Refining a minibinder against RimM

A phenylalanine on a loop of the target sits where both helices of a small binder meet its surface. The target is the ribosome maturation factor RimM from an unclassified Hydrogenobaculum, possibly a single domain of it, and the binder is 81 residues long. Every structure and outcome described here is a computed prediction about their interface, with nothing measured.

Target sequence: MNDDRVIIGKFLSTFGLKGDLEVVFEFEEDIDFYIKNLKQIYLQNKQTKEFKAFNVTFKKHQNKVLCHIKGIDTVEMAKSFCNATIFASSKDLPRKEETVFLFELFGKKVKLDSGEELGRLTNVFKYANKDYLEIDFGKYIIPAEEPFLIKLDKDQIILSKDYILDLKS

Starting binder sequence: GVYVIISRLDEEGRIVDEITLEEIEDEDARFFVKLVIRFALKFYDENTSQSERAELLRYMNFQKQRLAQLGYDADYADDPN

Folding the sequences together gives this model.
Amino acid sequence: MNDDRVIIGKFLSTFGLKGDLEVVFEFEEDIDFYIKNLKQIYLQNKQTKEFKAFNVTFKKHQNKVLCHIKGIDTVEMAKSFCNATIFASSKDLPRKEETVFLFELFGKKVKLDSGEELGRLTNVFKYANKDYLEIDFGKYIIPAEEPFLIKLDKDQIILSKDYILDLKS
Amino acid sequence: GVYVIISRLDEEGRIVDEITLEEIEDEDARFFVKLVIRFALKFYDENTSQSERAELLRYMNFQKQRLAQLGYDADYADDPN
């Protein structure tokens, strides 16, 4: 059993004059759950790895989510929390399905079916309703579909050499 | 401006020293830091949507997890001053 502390978001900036902080959460679908149910978060000291608990409330404000930390009532106090990673106890969070996300493949080596290495995957994005692979920070942009894509999973990323050459022509 | 601080970690995950990108000898770790830099620049771009920021946060945190396994950390922040 690992540590029951899970990353849920990050403080972005102070908001207003009374110590509120703008928050970005990893999963937007959980925001309503946090506003209703999540009353305690943790921040980790990077030097010691120790967690410190904080009592909080969350609220929506226009297109932002704000956090108020109990006892942090001025902008000067709140500034020290900017950029901090927000953790929560796993017992306080909604259950999630175990899935493999495409971003877990970023940095993996991309090979051609000839065996040659093309580079590393740096992004996957949608354009004009089609998915694309970005390799080596934009050196190659390849459609993420047959016949260009041969294999894309946790083990391998393989592209067709012949069809990649046709794109260049 | 957006900045990224790169650190070596001890076996317990504590920061030992700060280093430059060029000082990273592990090829995988160096690449993961480059990903964090790329994603951090977009994350703090004022035109980036909230949904895109959530995605980028997941991207960066995953790379930070992989970096920690290799003995490194890449801490990203925005200093408007």
């Amino acid at each position: 059993m690992n540590d029951d502390r899970v990353i849920i978001g990050k403080f972005l900036s102070t908001f207003g004059l009374k110590g509120d902080l703008e928050v970005v959460f990893e999963f937007e679908e959980d925001i309503d759950f946090y506003i209703k149910n999540l009353k305690q978060i943790y921040l980790q000291n990077k030097q010691t790895k120790e967690f410190k608990a904080f009592n909080v409330t969350f609220k929506k404000h226009q297109n932002k989510v704000l956090c108020h930390i109990k006892g942090i009532d001025t902008v000067e106090m709140a500034k020290s929390f900017c950029n901090a990673t927000i953790f929560a106890s796993s017992k306080d969070l909604p259950r999630k399905e175990e899935t493999v996300f495409l971003f877990e493949l970023f940095g993996k080596k991309v090979k051609l079916d000839s065996g040659e290495e093309l580079g590393r995957l740096t992004n996957v994005f949608k354009y004009a309703n089609k998915d694309y692979l970005e390799i080596d920070f934009g050196k190659y942009i390849i459609p993420a579909e047959e016949p260009f894509l041969i294999k894309l999973d946790k083990d391998q990323i393989i592209l067709s050499k012949d069809y990649i050459l046709d794109l260049k022509s | 401006g957006v900045y990224v601080i790169i650190s070596r970690l001890d076996e317990e995950g504590r920061i030992v020293d700060e280093i430059t990108l060029e000082e990273i000898e592990d090829e995988d770790a160096r690449f993961f830091v480059k990903l964090v830099i790329r994603f951090a620049l977009k994350f703090y771009d004022e035109n980036t949507s909230q949904s895109e920021r959530a995605e980028l946060l997941r991207y960066m945190n995953f790379q930070k997890q992989r970096l920690a396994q290799l003995g490194y950390d890449a801490d990203y922040a925005d200093d408007p001053n």

That phenylalanine is RimM's Phe106. In the starting model, the binder's first helix lies against it and against RimM's Thr122 and Phe137. The second helix runs past the target's Val24, Glu26 and Phe103, while the third strand approaches its Lys10, Lys46 and Asn83. All replacements are in the binder, and each design is built on, and compared with, the best design so far.

Phe39→Val/Ala54→Asp underperforms the starting design in silico. Originally, Phe39 rests on the target's Phe106, and Ala54 grazes a stretch that includes the target's Glu26 and Glu28. The variant cannot be placed on RimM with confidence. A smaller hydrophobic group and an acid brought near other acids are both plausible costs, but their effects cannot be separated.

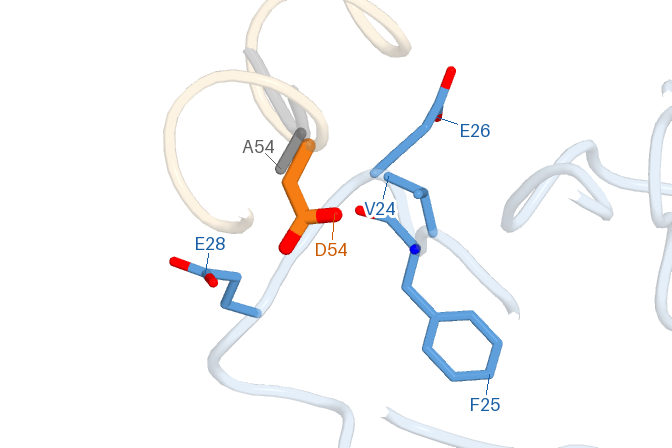
Ala54→Asp, overlaid on the earlier pose near target Val24, Glu26 and Glu28, with the old side chain gray, the new one orange and target residues blue. The close-ups each come from a single predicted structure, whose polar contacts are dashed; the discussion ignores those that don't recur across predictions.

With Asp78→Tyr, the modelled interface improves. The aspartate, on the third strand, hardly reaches the target's Asn83, whereas the tyrosine forms a hydrogen bond to it through its backbone. Since the ring does not make this bond, it may help indirectly: tyrosine is well suited to strands and could steady this one. This becomes the best design so far.

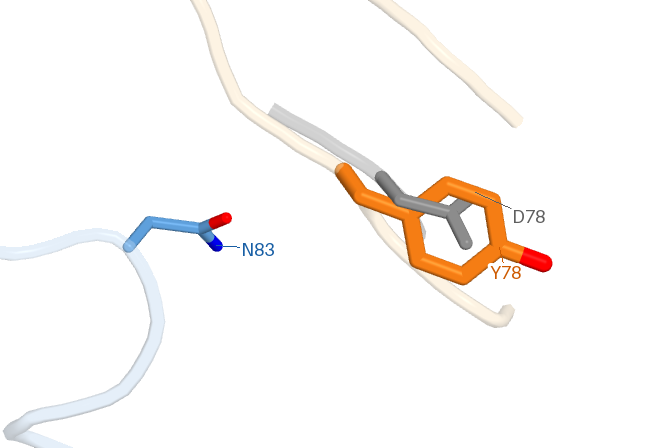
Asp78→Tyr beside target Asn83.

Lys34→Phe/Phe43→Leu underperforms by a wide margin. Position 34 lies against the target's Phe137 with either side chain. At position 43, phenylalanine spans the target's Lys10, Leu12 and Val24, but leucine reaches only Leu12. That lost coverage may matter, although the other replacement could contribute. New polar contacts from the binder's Arg53 and Arg66 do not rescue the design.

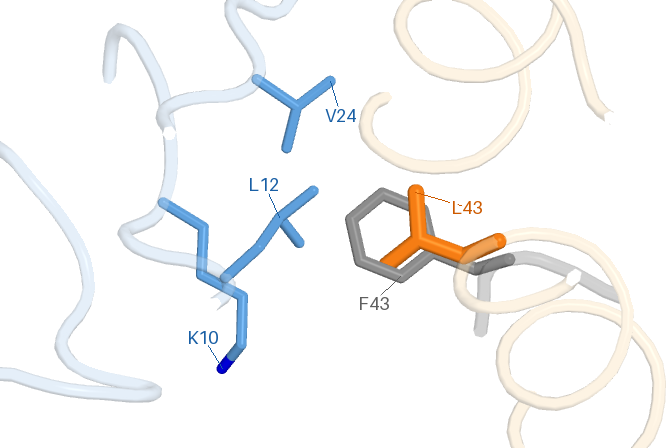
Phe43→Leu with target Lys10, Leu12 and Val24.

The modelled interface deteriorates sharply with Leu57→Phe/Asp75→Met. Leu57, on the second helix, fits against the target's Gly9, Lys10, Val24 and Glu26, while Asp75 forms a salt bridge with its Lys46. No reliable arrangement emerges for the variant. A rigid ring might crowd the leucine's site, and methionine has no charge to offer the lysine.

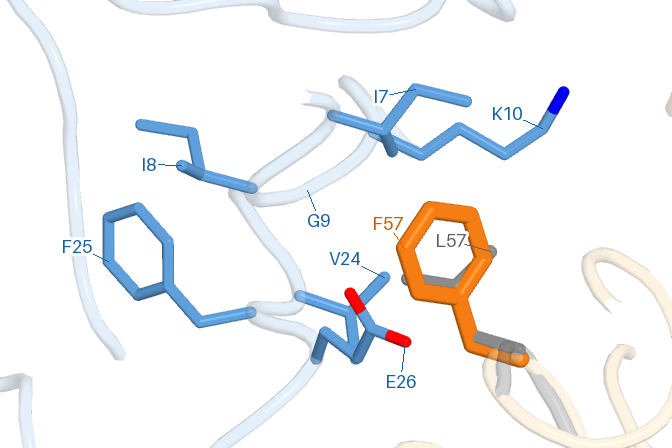
Leu57→Phe among target Gly9, Lys10, Val24 and Glu26.

Arg66→Phe/Asp75→Asn also underperforms in silico. Arg66 donates a hydrogen bond to the backbone of the target's Phe106; phenylalanine cannot, and leans on the target's Lys108 instead. Neutral Asn75 gives up the salt bridge and finds no lasting partner. The binder's Phe32 gains contact with the target's Gly107, but this apparently fails to repay the polar losses.

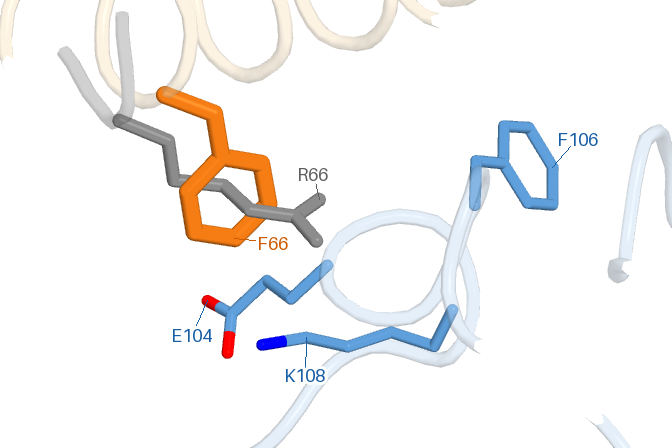
Arg66→Phe near target Glu104, Phe106 and Lys108.

Leu35→Ala/Leu57→Gln causes a large deterioration, and the position of the binder becomes uncertain. Leu35 normally sits among the target's Phe106, Thr122 and Phe137, a space alanine is probably too small to fill. Glutamine, meanwhile, puts a polar amide where Leu57 meets the target's Gly9 and Val24. Either change could undermine the fit.

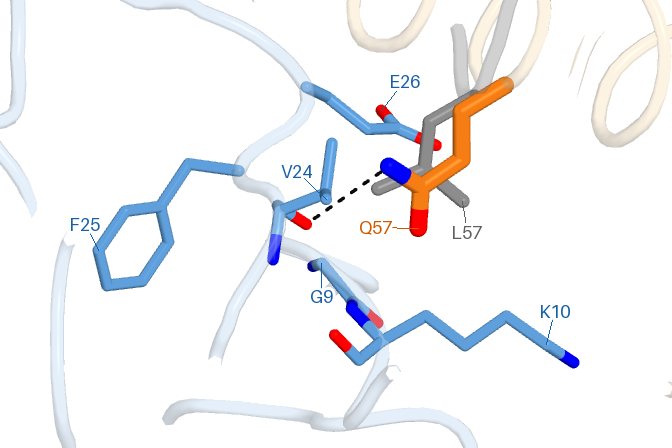
Leu57→Gln with target Gly9, Lys10, Val24 and Glu26.

Asp75→Pro, on its own, underperforms severely. The salt bridge to the target's Lys46 gives way to a glancing contact. Yet the design containing Asn75 loses the same bridge and suffers less, so charge is unlikely to be the whole explanation. Proline restricts the backbone and lacks an amide hydrogen, which may disturb the third strand.

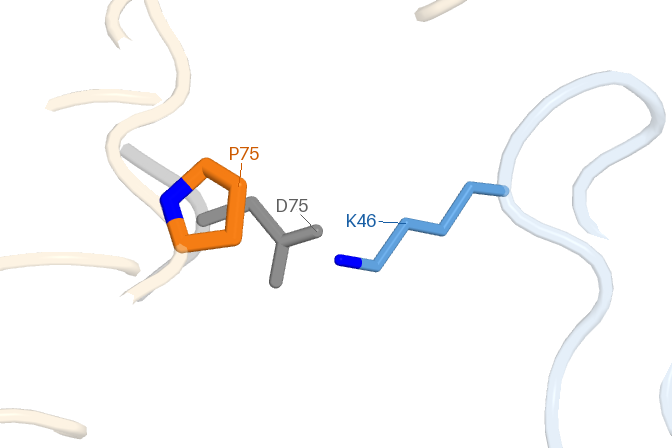
Asp75→Pro next to target Lys46.

Gln50→His leaves the modelled interface essentially level. The glutamine only brushes the target around Glu28, Asn63 and Lys64. Histidine settles against the target's Asn63 and forms a hydrogen bond to its backbone, but the added contact brings no clear advantage, and glutamine stays.

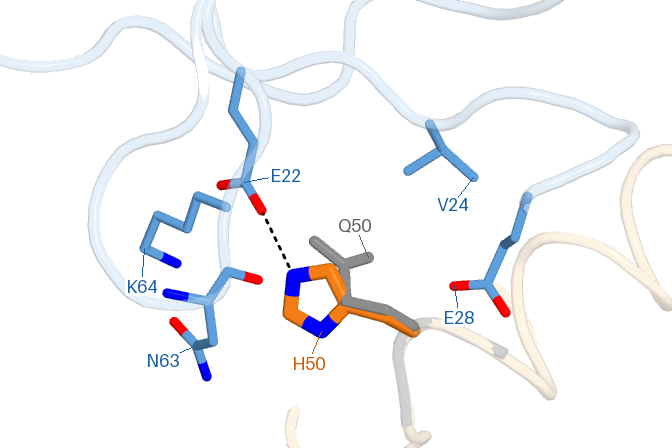
Gln50→His near target Glu28, Asn63 and Lys64.

Arg38→Tyr/Tyr76→Phe outperforms the best design so far in silico. Arg38 forms a salt bridge with the target's Glu134 and touches its Phe137. Tyrosine trades the bridge for a hydrogen bond and lies against both residues, pairing a polar tip with a broad ring. Position 76 keeps its packing and backbone hydrogen bond with the target's Lys10 despite losing its hydroxyl. The visible change is at position 38, but neither replacement is tested alone. Both are carried forward with Tyr78.

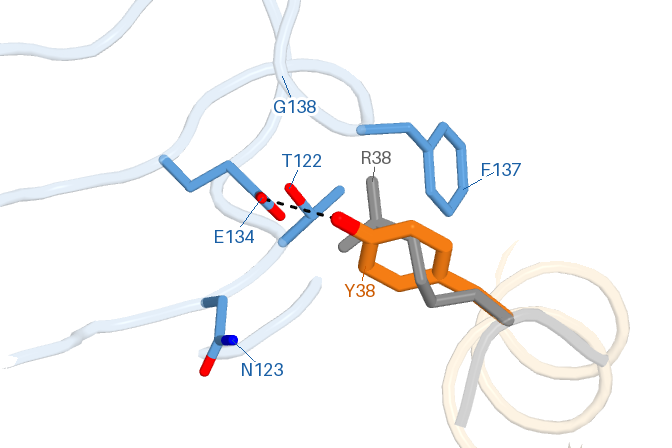
Arg38→Tyr beside target Glu134 and Phe137.

Arg58→Gln makes no appreciable difference. Like arginine, glutamine forms a hydrogen bond to the backbone of the target's Glu26 and lies along its Glu26, Phe27 and Phe103. The binder's Ala54 also picks up contact with the target's Glu28. A donor with enough reach seems sufficient at position 58, charged or not. Arginine is retained.

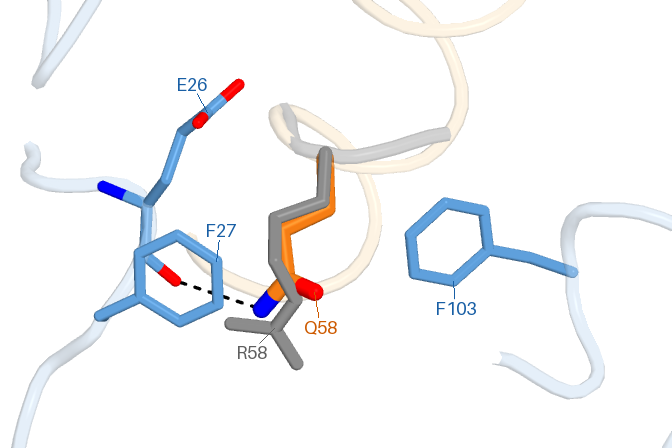
Arg58→Gln with target Glu26, Phe27 and Phe103.

The modelled interface deteriorates with Phe62→Gln. The phenylalanine covers Phe103 and Glu104 on a target helix, while glutamine touches only Phe103. Elsewhere, the binder's Leu35 loses contact with the target's Phe137, and its Arg66 gains a hydrogen bond to the backbone of the target's Phe103. A broad nonpolar ring appears to suit this surface better than an amide.

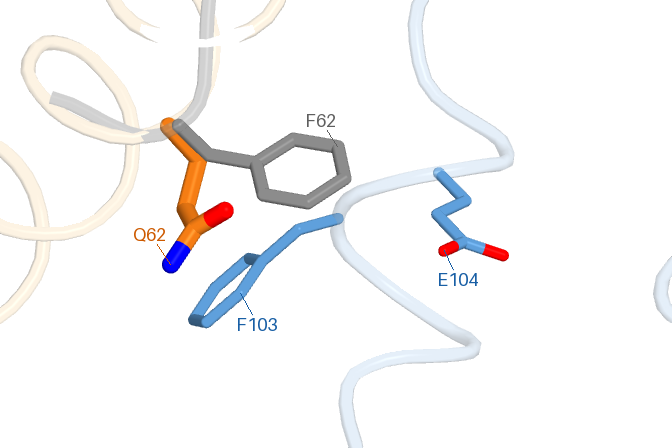
Phe62→Gln against target Phe103 and Glu104.

Phe39→Asp underperforms in silico. The packing between Phe39 and the target's Phe106 disappears, and aspartate makes no consistent contact in its place. A short, charged side chain is a poor partner for an aromatic ring. Read alongside the earlier design containing Val39, this suggests that the position needs a large hydrophobic group.

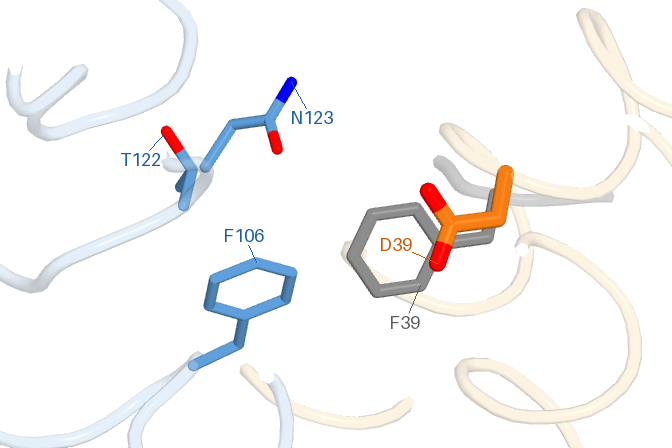
Phe39→Asp near target Phe106, Thr122 and Asn123.

Under Phe43→Asn, the modelled interface deteriorates too. In the best design so far, Phe43 covers the target's Leu12 and Val24; the smaller, polar asparagine keeps hold of neither. This single replacement supports a role for the ring on that nonpolar patch, though the contacts do not explain why the earlier design containing Leu43 falls further.

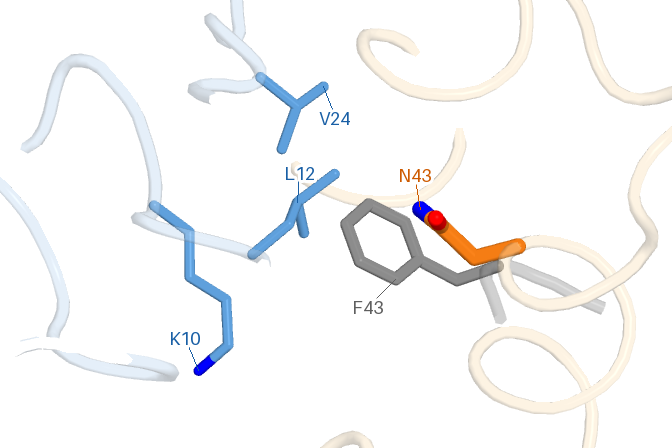
Phe43→Asn with target Lys10, Leu12 and Val24.

Gln50→Arg outperforms the best design so far. Where glutamine skims the surface, arginine packs against the target's Glu28 and Val65, forms a salt bridge with Glu28 and donates a hydrogen bond to the backbone of its Asn63. Histidine makes that backbone bond without benefit, so arginine's length and charge are the likelier source of the gain. The binder's Ser51 loses its hydrogen bond to the same glutamate, but Arg50 is kept.

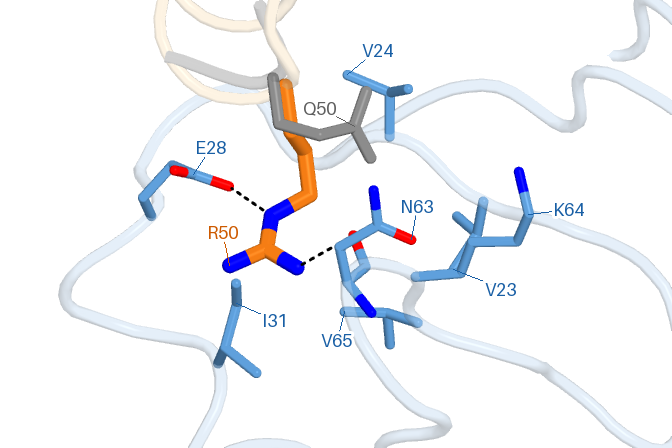
Gln50→Arg among target Glu28, Asn63 and Val65.

Leu35→Arg/Leu57→Arg underperforms heavily in silico, with no dependable placement of the binder. Long, charged side chains replace the leucine beside the target's Phe106 and Phe137 and the one over its Gly9 and Val24. Burying charge at these sites is probably costly. Because neither leucine is ever replaced alone, their individual importance remains an inference.

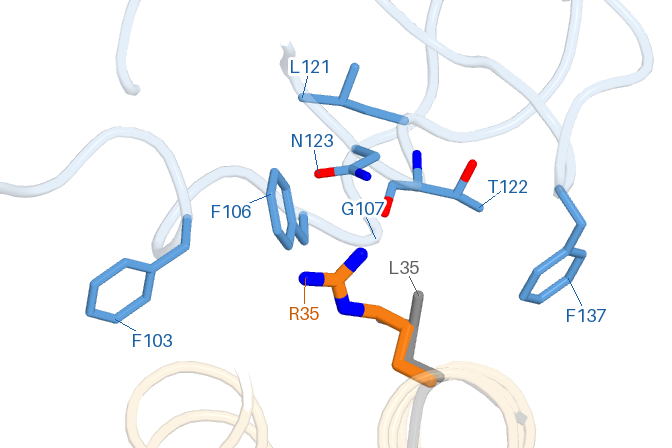
Leu35→Arg, overlaid on the earlier pose, near target Phe106, Thr122 and Phe137.

With Lys34→Tyr/Phe62→Ser, the modelled interface deteriorates. Tyrosine touches the target's Phe137 just as lysine does, adding no new partner. Serine stays against the target's Phe103 but lets go of its Glu104, whose backbone now accepts a hydrogen bond from the binder's Arg66. The lost packing echoes the design containing Gln62, although Tyr34 may share responsibility.

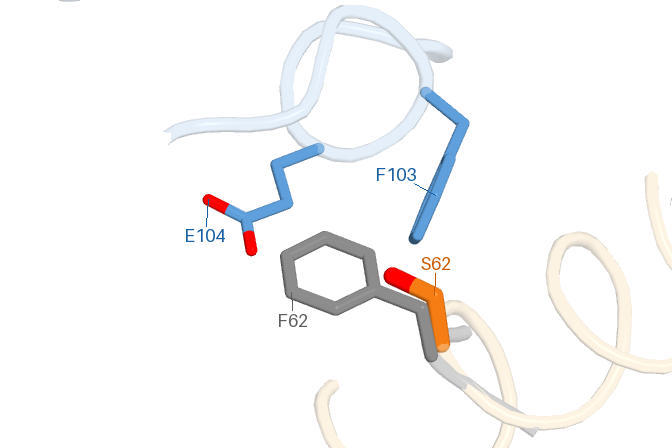
Phe62→Ser beside target Phe103 and Glu104.

Ser51→Tyr underperforms in silico. With Arg50 in place, the serine makes only faint contact with the target's Glu28, and the much larger tyrosine does no more. The contacts offer no explanation for the decline, and serine remains.

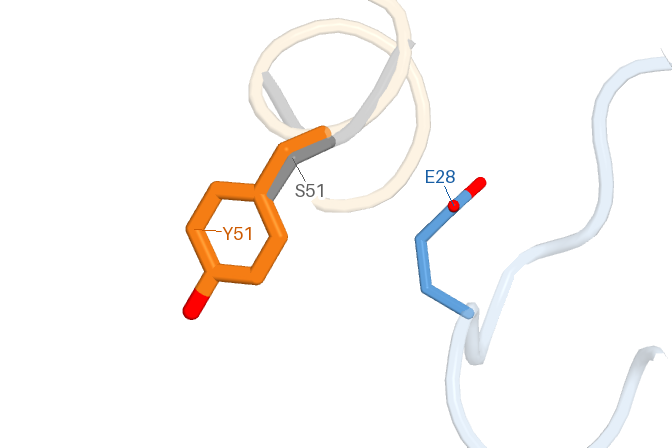
Ser51→Tyr next to target Glu28.

The best design overall carries Arg38→Tyr/Gln50→Arg/Tyr76→Phe/Asp78→Tyr. It far outperforms the starting design in silico, and its interface is predicted with confidence.

Final binder sequence: GVYVIISRLDEEGRIVDEITLEEIEDEDARFFVKLVIYFALKFYDENTSRSERAELLRYMNFQKQRLAQLGYDADFAYDPN

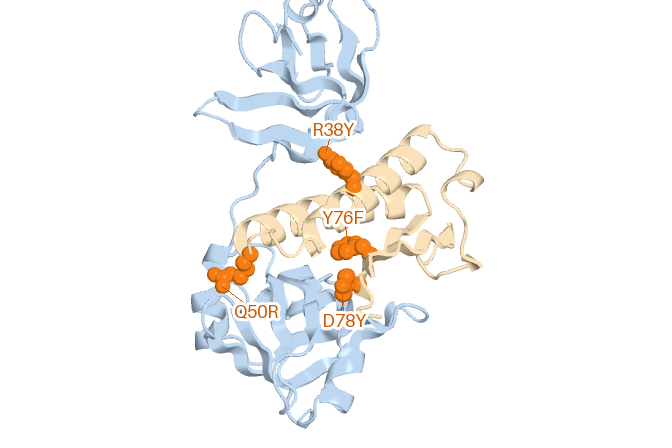
The final complex, with the target pale blue, the binder pale orange and the side chains that differ from the start shown as orange spheres.

Against this face of RimM, the predictions favor a hydrophobic center with phenylalanines at binder positions 39, 43 and 62, covering the target's Phe106, its Leu12 and Val24, and its Phe103 and Glu104, respectively. They also favor keeping leucines at binder positions 35 and 57, though that evidence comes only from paired replacements.

Around this center, they favor a long, positive side chain at binder position 50 for the target's Glu28, and an aspartate at 75 for its Lys46. Tyrosine at binder position 78 is preferred beside the target's Asn83, as is the combination of Tyr38, facing the target's Glu134 and Phe137, with Phe76 against its Lys10. Binder position 58 accepts arginine or glutamine as a donor to the target backbone, and Arg66, which plays a similar part, seems worth keeping. The predictions disfavor smaller or polar substitutes for the central phenylalanines, charge at the leucine pair, proline at 75 and tyrosine at 51.